A review of minibinder variants against a Providencia DUF4231 protein

The target was a DUF4231 domain-containing protein from Providencia.

Target sequence: MNKEQFNELERDYSNAESNRKWGMYIFIGAILVMIANISWGWSDSPVFVGIIIGGSLVFSAINYEKSKVLKRKLDQICTSRYGKTYKDSLIEIIHDKWI

Starting binder sequence: SNIPDVAKELREEAEAVAADPKNASFAARNLGKDGIKFLDDYEAAKKAGDKDKIKDISEDFLEDARLIGVKNGDESARLKNLALELALMILQAL

Predicted complex (target, then binder):
């Protein structure tokens, strides 16, 4: 494995984490819209908002599982190269040119 | 060359990014917010003498700066470089 392949794994991990977080922001936002709909008696939004609530939660869950798999791969690579987890290896990663 | 000087530069750069949101990428603004939060948490943990807390927050900030760099290429390069430098200096000083 070369440095470009490792950087691609890091990028995929960062993207999965970003997607997980955005899914949760949309979920929270949709919950707030649902509360407003209930409070103000809006008739046409509840089904659509409910679909967004479920969809955003599933999207976050999928990206959480992806993030977990990628973190595990990063941990395995760093354990092989540095004898410690990805997070604990960040100093070595920054200074190491993949000798 | 020392932690207070780099922390001041990081705060100034993060504030400059926040003050000009039209010309700052989303990644730059997010790293800037994380940087200011880190600086505040660092000062609180330093005042409390909590070396374990300093280590934990510095490692988290180092990871954030690293991952933003690989995700967004050269976006926020100065802010990223300041964040990496500061977190490394703090961790080496522990």
């Amino acid at each position: 494995m070369n440095k470009e392949q490792f950087n691609e794994l890091e990028r995929d991990y960062s993207n999965a984490e970003s997607n997980r977080k955005w899914g949760m922001y949309i979920f929270i936002g949709a919950i707030l819209v649902m509360i407003a709909n209930i409070s103000w008696g809006w008739s046409d939004s509840p089904v659509f908002v409910g679909i967004i609530i479920g969809g955003s939660l599933v999207f976050s869950a999928i990206n959480y599982e992806k993030s977990k798999v990628l973190k595990r791969k990063l941990d395995q690579i760093c354990t092989s190269r540095y004898g410690k987890t990805y997070k604990d290896s960040l100093i070595e990663i920054i200074h190491d040119k993949w000798i | 060359s020392n932690i207070p000087d780099v922390a001041k530069e990081l705060r100034e750069e993060a504030e400059a990014v926040a003050a000009d949101p039209k010309n700052a990428s989303f990644a730059a603004r997010n790293l800037g917010k994380d940087g200011i939060k880190f600086l505040d948490d660092y000062e609180a943990a330093k005042k409390a003498g909590d070396k374990d807390k300093i280590k934990d927050i510095s490692e988290d900030f180092l990871e954030d700066a690293r991952l933003i760099g690989v995700k967004n290429g050269d976006e926020s390069a100065r802010l990223k470089n300041l964040a990496l430098e500061l977190a490394l200096m703090i961790l080496q000083a522990l």

Every structure and outcome described here reflects how a prediction model saw the interface, and none was measured in a laboratory.

The first round changed the binder's glutamate 63, which lay in helix 3 against target Tyr86 and Leu90, to methionine. The variant was predicted to bind worse than the starting design, which remained the parent sequence. It could not be placed reliably on the target, suggesting that a hydrophobic chain alone did not replace what glutamate offered.

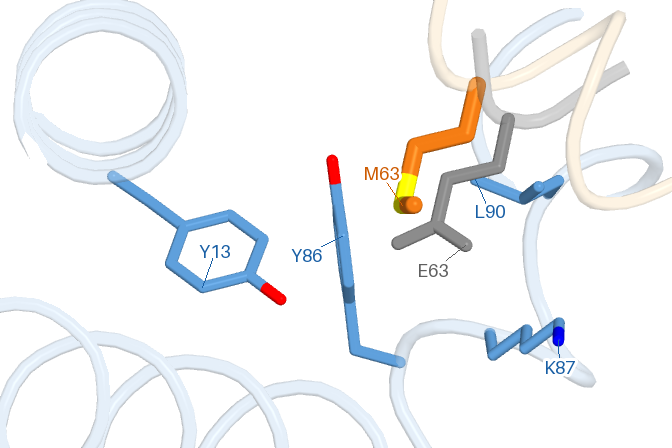
Glutamate 63 to methionine near target Tyr86 and Leu90, with the old side chain gray, the new one orange and target residues blue. The close-ups each come from a single predicted structure, whose polar contacts are dashed; some don't hold up in repeat predictions, and the text doesn't count them.

Leucine 62 to glutamate altered a helix 3 residue that rested on target Leu90 and Ile94. This was a predicted loss. No dependable binding arrangement emerged, probably because a charge is costly to bury against two aliphatic side chains.

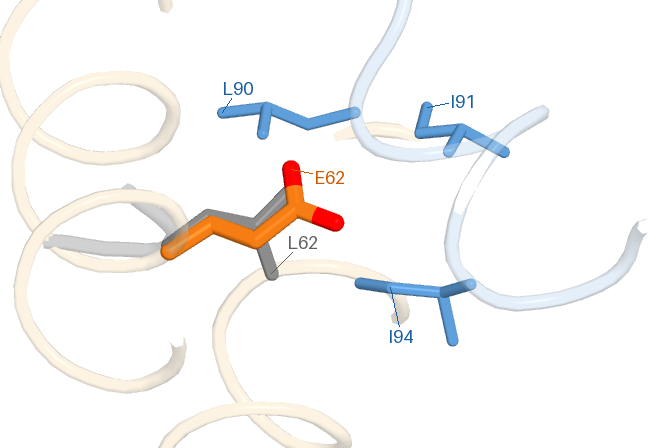
Leucine 62 to glutamate, overlaid on the earlier pose, near target Leu90 and Ile94.

Round 3 combined glutamate 59 to glutamine in helix 3 with leucine 84 to glutamate in helix 4. Glu59 had sat near the like charge of target Asp88, while Leu84 grazed target Ile94. The pair was predicted to bind far better and became the parent sequence. Gln59 hydrogen-bonded to target Asp88 and leaned on Lys87, Glu84 remained marginal, and binder Leu67 gained contacts with target Ser14 and Tyr86. Relief of charge repulsion was a plausible reason, although neither change was tested alone.

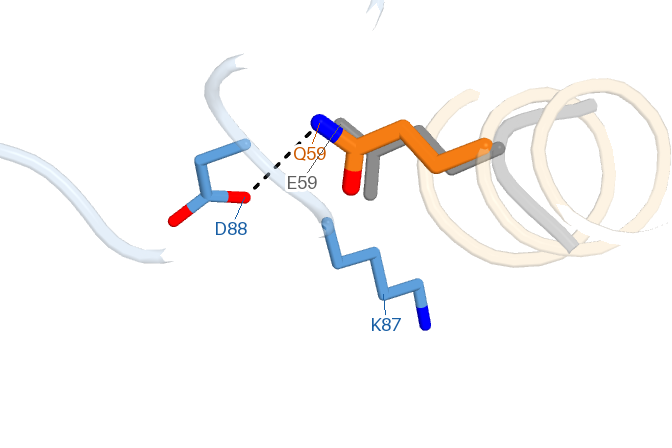
Glutamate 59 to glutamine, with target Lys87 and Asp88.

Valine 70, in helix 3, touched target Glu10 and made a backbone hydrogen bond with Arg11. Changing it to tyrosine was predicted to be damaging. Tyr70 contacted both residues and hydrogen-bonded to Glu10, but binder Arg66 lost target Asn7 and Leu90, and binder Leu67 lost Tyr86. The bulky ring may have unseated its neighbours.

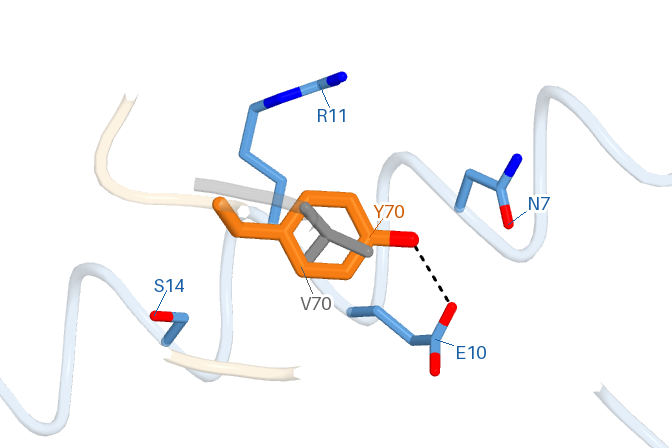
Valine 70 to tyrosine, with target Glu10 and Arg11.

Arginine 66 to valine and leucine 67 to phenylalanine came together in helix 3. Arg66 had formed a salt bridge with target Glu10 and contacted Asn7 and Leu90, while Leu67 nestled among target Tyr13, Ser14 and Tyr86. A large predicted loss followed, with no convincing placement. The missing charge, crowding by the ring, or both could have been responsible.

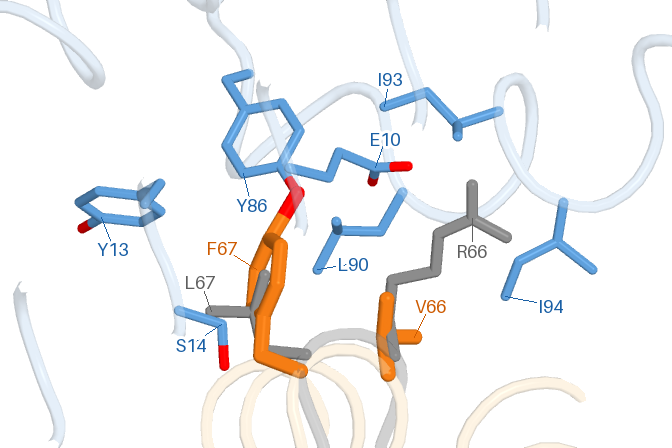
Arginine 66 to valine and leucine 67 to phenylalanine, near target Glu10, Tyr13 and Tyr86.

In helix 4, leucine 88 to phenylalanine replaced a side chain lying against target Ile91. Predicted binding was worse. Phe88 kept that contact and also reached target His95, so the contacts did not explain the loss, though the ring's shape may have fitted poorly.

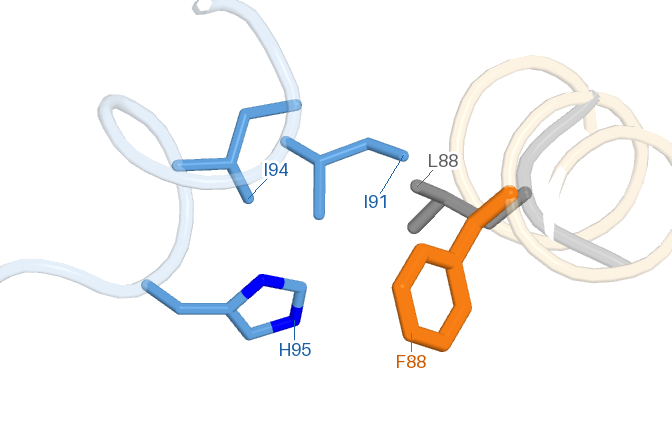
Leucine 88 to phenylalanine, with target Ile91, Ile94 and His95.

Glutamate 75 to aspartate shortened a binder loop residue that had no consistent contact with the target. The change was predicted to be damaging. Asp75 had none either, and the interface offered no explanation.

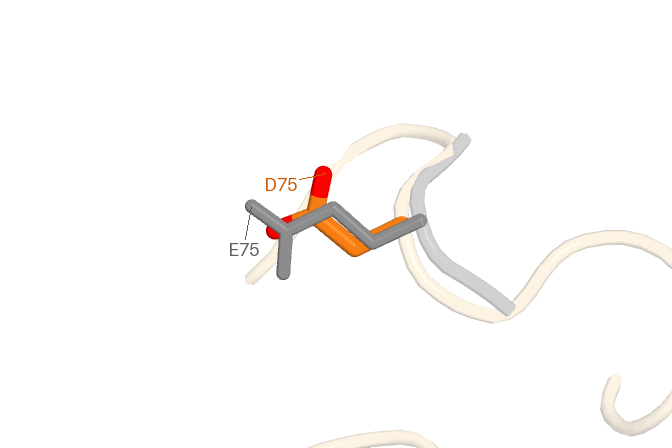
Glutamate 75 to aspartate, with no target residue close enough to draw.

Round 8 changed glutamine 59 to lysine, where the binder touched target Lys87 and hydrogen-bonded to Asp88. It was predicted to bind worse than the parent sequence. Lys59 formed a salt bridge with Asp88 but still lay against Lys87. With opposite target charges side by side, a neutral amide may suit this spot better than either charge.

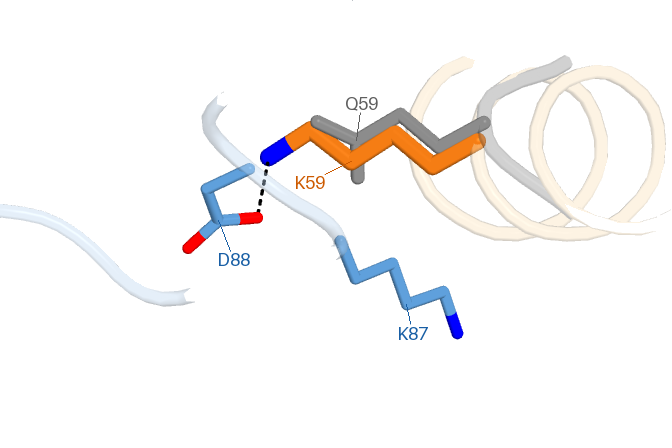
Glutamine 59 to lysine, with target Lys87 and Asp88.

Alanine 27 to aspartate altered a helix 2 position that made no lasting target contact. The result was a predicted gain, carried forward as the parent sequence. Asp27 hydrogen-bonded to target Ser18, binder Phe26 reached target Lys21 and Tyr25, and binder Asn30 hydrogen-bonded to Tyr25, while binder Leu88 loosened from Ile91. Closer engagement of helix 2 may have helped.

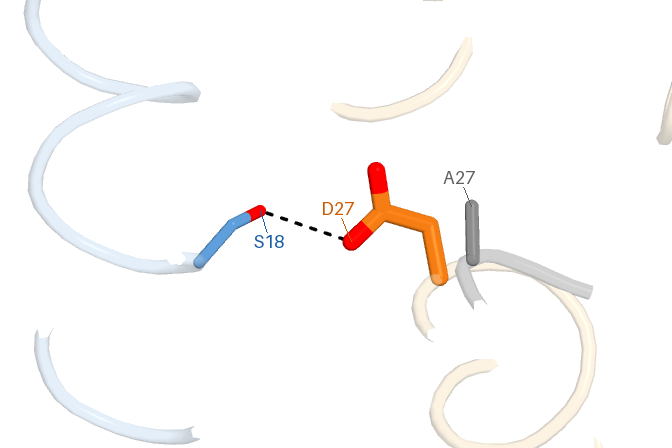
Alanine 27 to aspartate near target Ser18, with the old binder overlaid on the new pose.

Arginine 66 to methionine replaced the binder residue that paired with target Glu10 and lay along Leu90. The predicted loss was large, and the binder found no reliable position. Methionine offers length without charge, which pointed to the importance of the salt bridge.

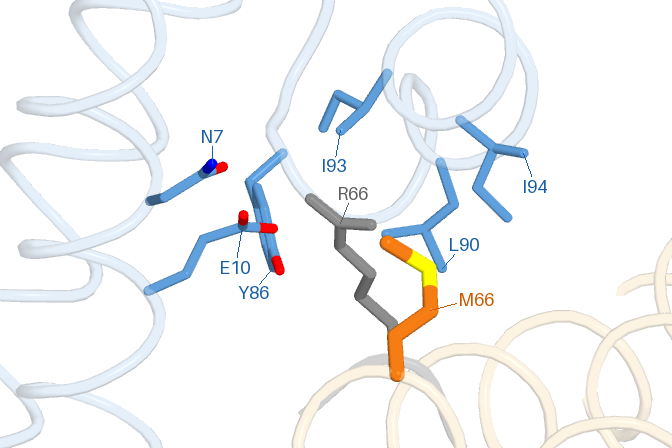
Arginine 66 to methionine, with target Glu10 and Leu90.

Aspartate 60, in helix 3, formed a salt bridge with target Lys87 and was changed to alanine. This variant was predicted to bind far worse. Ala60 only brushed Lys87, binder Asp56 lost its own bridge to that lysine, and some helix 2 contacts disappeared. The two aspartates probably held Lys87 together.

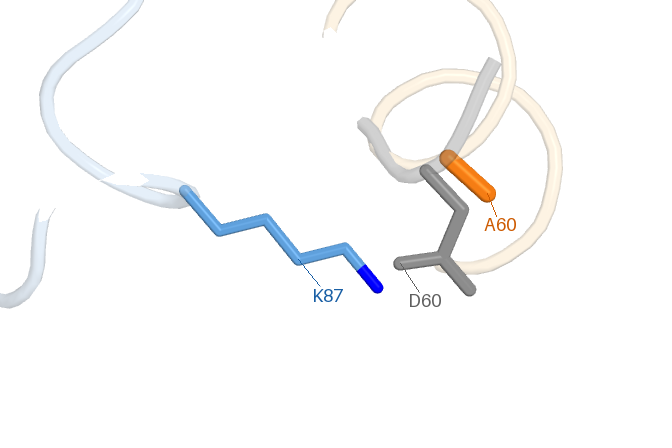
Aspartate 60 to alanine, with target Lys87.

Round 12 paired arginine 66 to asparagine with glutamate 84 to isoleucine. Arg66 had engaged target Glu10 and Leu90, and Glu84 by then rested on target Ile94. Together they were predicted to be highly damaging. Asn66 made only a hydrogen bond to Glu10, Ile84 scarcely reached Ile94, and helix 2 lost contacts, although binder Leu67 and Leu88 gained some. Losing the salt bridge was a likely contributor, but the two effects could not be separated.

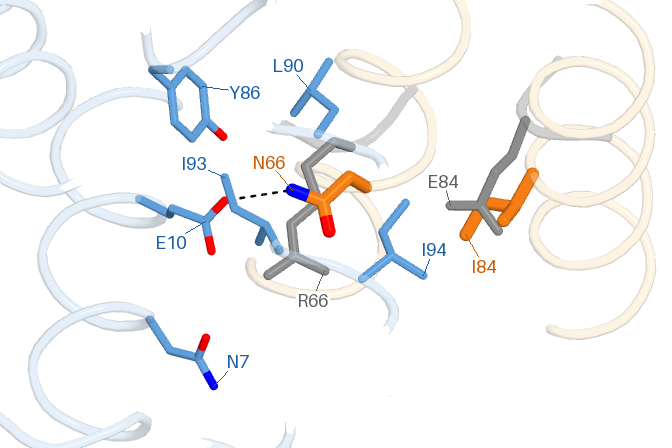
Arginine 66 to asparagine and glutamate 84 to isoleucine, near target Glu10, Leu90 and Ile94.

Lysine 71 to serine shortened a helix 3 side chain that ran past target Ser14 and Asn15 and hydrogen-bonded to Ser18. Predicted binding fell sharply. Ser71 made no persistent contact and helix 2 lost several, though binder Leu88 settled onto target Ile91 and Ile94. Serine was presumably too short to span this polar patch.

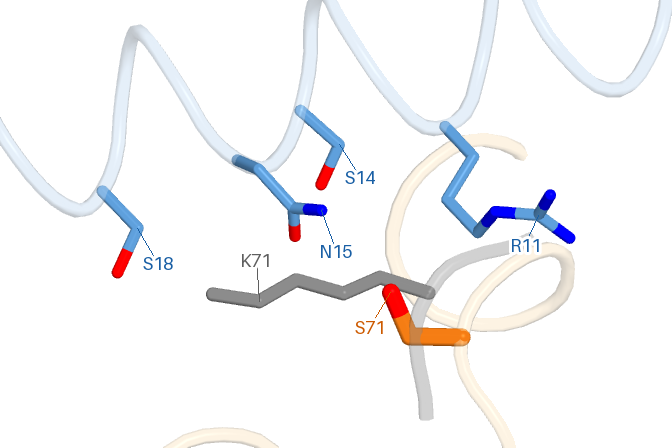
Lysine 71 to serine, with target Ser14, Asn15 and Ser18.

Next came glutamate 15 to lysine, at a helix 1 position with no regular target contact, together with glutamate 84 to isoleucine, against target Ile94. The combination was predicted to bind worse. Lys15 stayed unengaged and Ile84 kept the Ile94 contact, so neither site explained the result. Elsewhere, helix 2 lost contacts while binder Leu88 regained target Ile91.

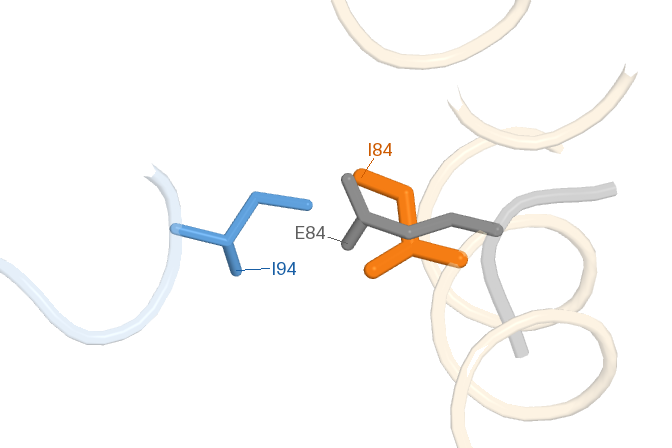
Glutamate 84 to isoleucine, with target Ile94.

Asparagine 30 to tyrosine was combined with leucine 67 to glutamine. Asn30 had hydrogen-bonded to target Tyr25, and Leu67 had sat among target Tyr13, Ser14 and Tyr86. The outcome was a large predicted loss with no trustworthy complex. A polar amide may have suited the tyrosine pocket poorly, but the change at position 30 could also have contributed.

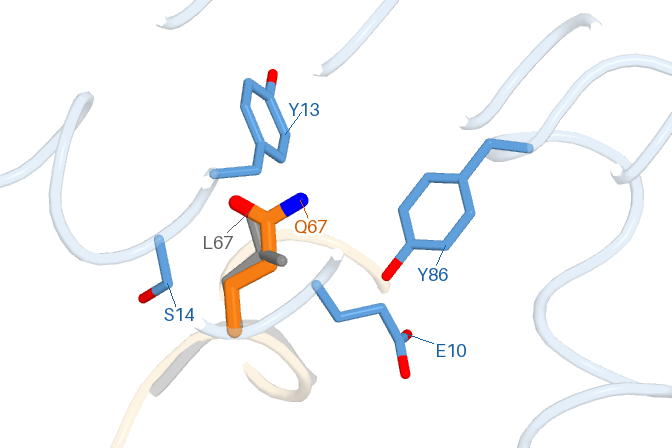
Leucine 67 to glutamine, overlaid on the earlier pose, near target Tyr13, Ser14 and Tyr86.

Valine 70 to isoleucine added one carbon where the binder met target Glu10 and Arg11. It was predicted to be damaging. Ile70 kept those contacts and reached target Asn7. Binder Arg66 gained packing against Glu10 but left target Leu90, and binder Asn30 lost its hydrogen bond. As with tyrosine, extra bulk seemed to disturb Arg66.

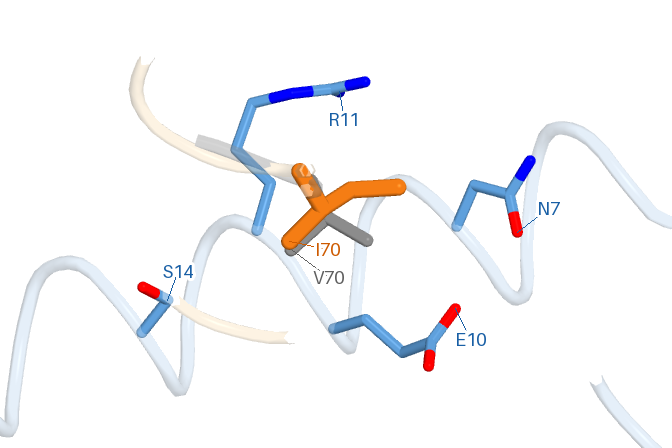
Valine 70 to isoleucine, with target Asn7, Glu10 and Arg11.

Aspartate 56 to glutamine and leucine 62 to lysine replaced, respectively, a salt-bridge partner of target Lys87 and the residue covering target Leu90 and Ile94. The variant was predicted to bind far worse and had no well-defined placement. Either the missing acid or a charge on the hydrophobic patch could have accounted for this.

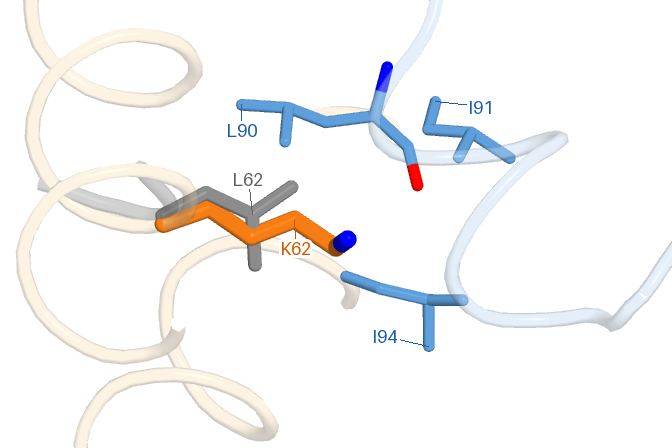
Leucine 62 to lysine, overlaid on the earlier pose, near target Leu90 and Ile94.

Leucine 88 to isoleucine reshaped a binder side chain that only skimmed target Ile91 in the parent sequence. The change was predicted to be advantageous and was kept. Ile88 sat against both target Ile91 and Ile94, suggesting that branching nearer the backbone fitted this surface. The hydrogen bonds from binder Asp27 and Asn30 disappeared, as did the contact of binder Phe26 with target Lys21, so these appeared dispensable.

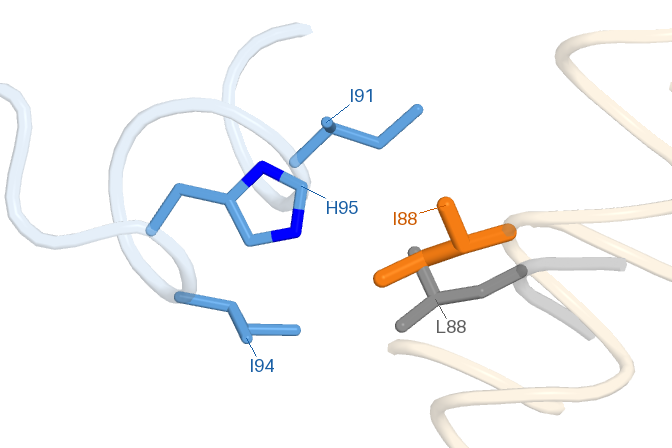
Leucine 88 to isoleucine, with target Ile91, Ile94 and His95.

That variant was the best overall and was predicted to bind far better than the start, with a confidently modelled interface. It carried alanine 27 to aspartate, glutamate 59 to glutamine, leucine 84 to glutamate and leucine 88 to isoleucine.

Final binder sequence: SNIPDVAKELREEAEAVAADPKNASFDARNLGKDGIKFLDDYEAAKKAGDKDKIKDISQDFLEDARLIGVKNGDESARLKNLAEELAIMILQAL

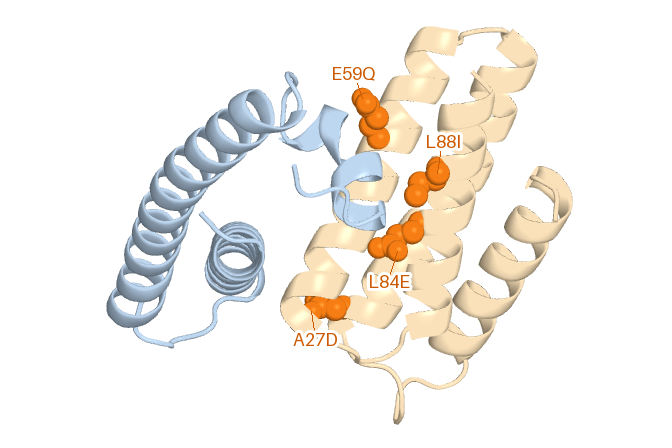
The final complex, with the target pale blue, the binder pale orange and side chains that differ from the start as orange spheres.

The predictions favored an interface carried by binder helix 3, with polar side chains matched to the target's. These were Arg66 for target Glu10, Asp60 for target Lys87, a long Lys71 reaching target Ser18, and neutral Gln59 beside the target's Lys87 and Asp88. Among hydrophobic contacts, they favored Leu62 on target Leu90 and Ile94, a compact Val70 by target Glu10, and Ile88 from helix 4 on target Ile91 and Ile94. Binder Glu63 was preferred to methionine, and Asp27 to alanine. Binder Leu67 stayed against target Tyr13 and Tyr86 but was never varied alone, while binder Phe26 and Leu91, on target Trp22 and Ile91 respectively, went untested.

The predictions disfavored removing the binder's salt bridges, shortening position 71, placing charge at 59 or 62, and adding bulk at 70 or 88, even where the larger side chain touched more of the target.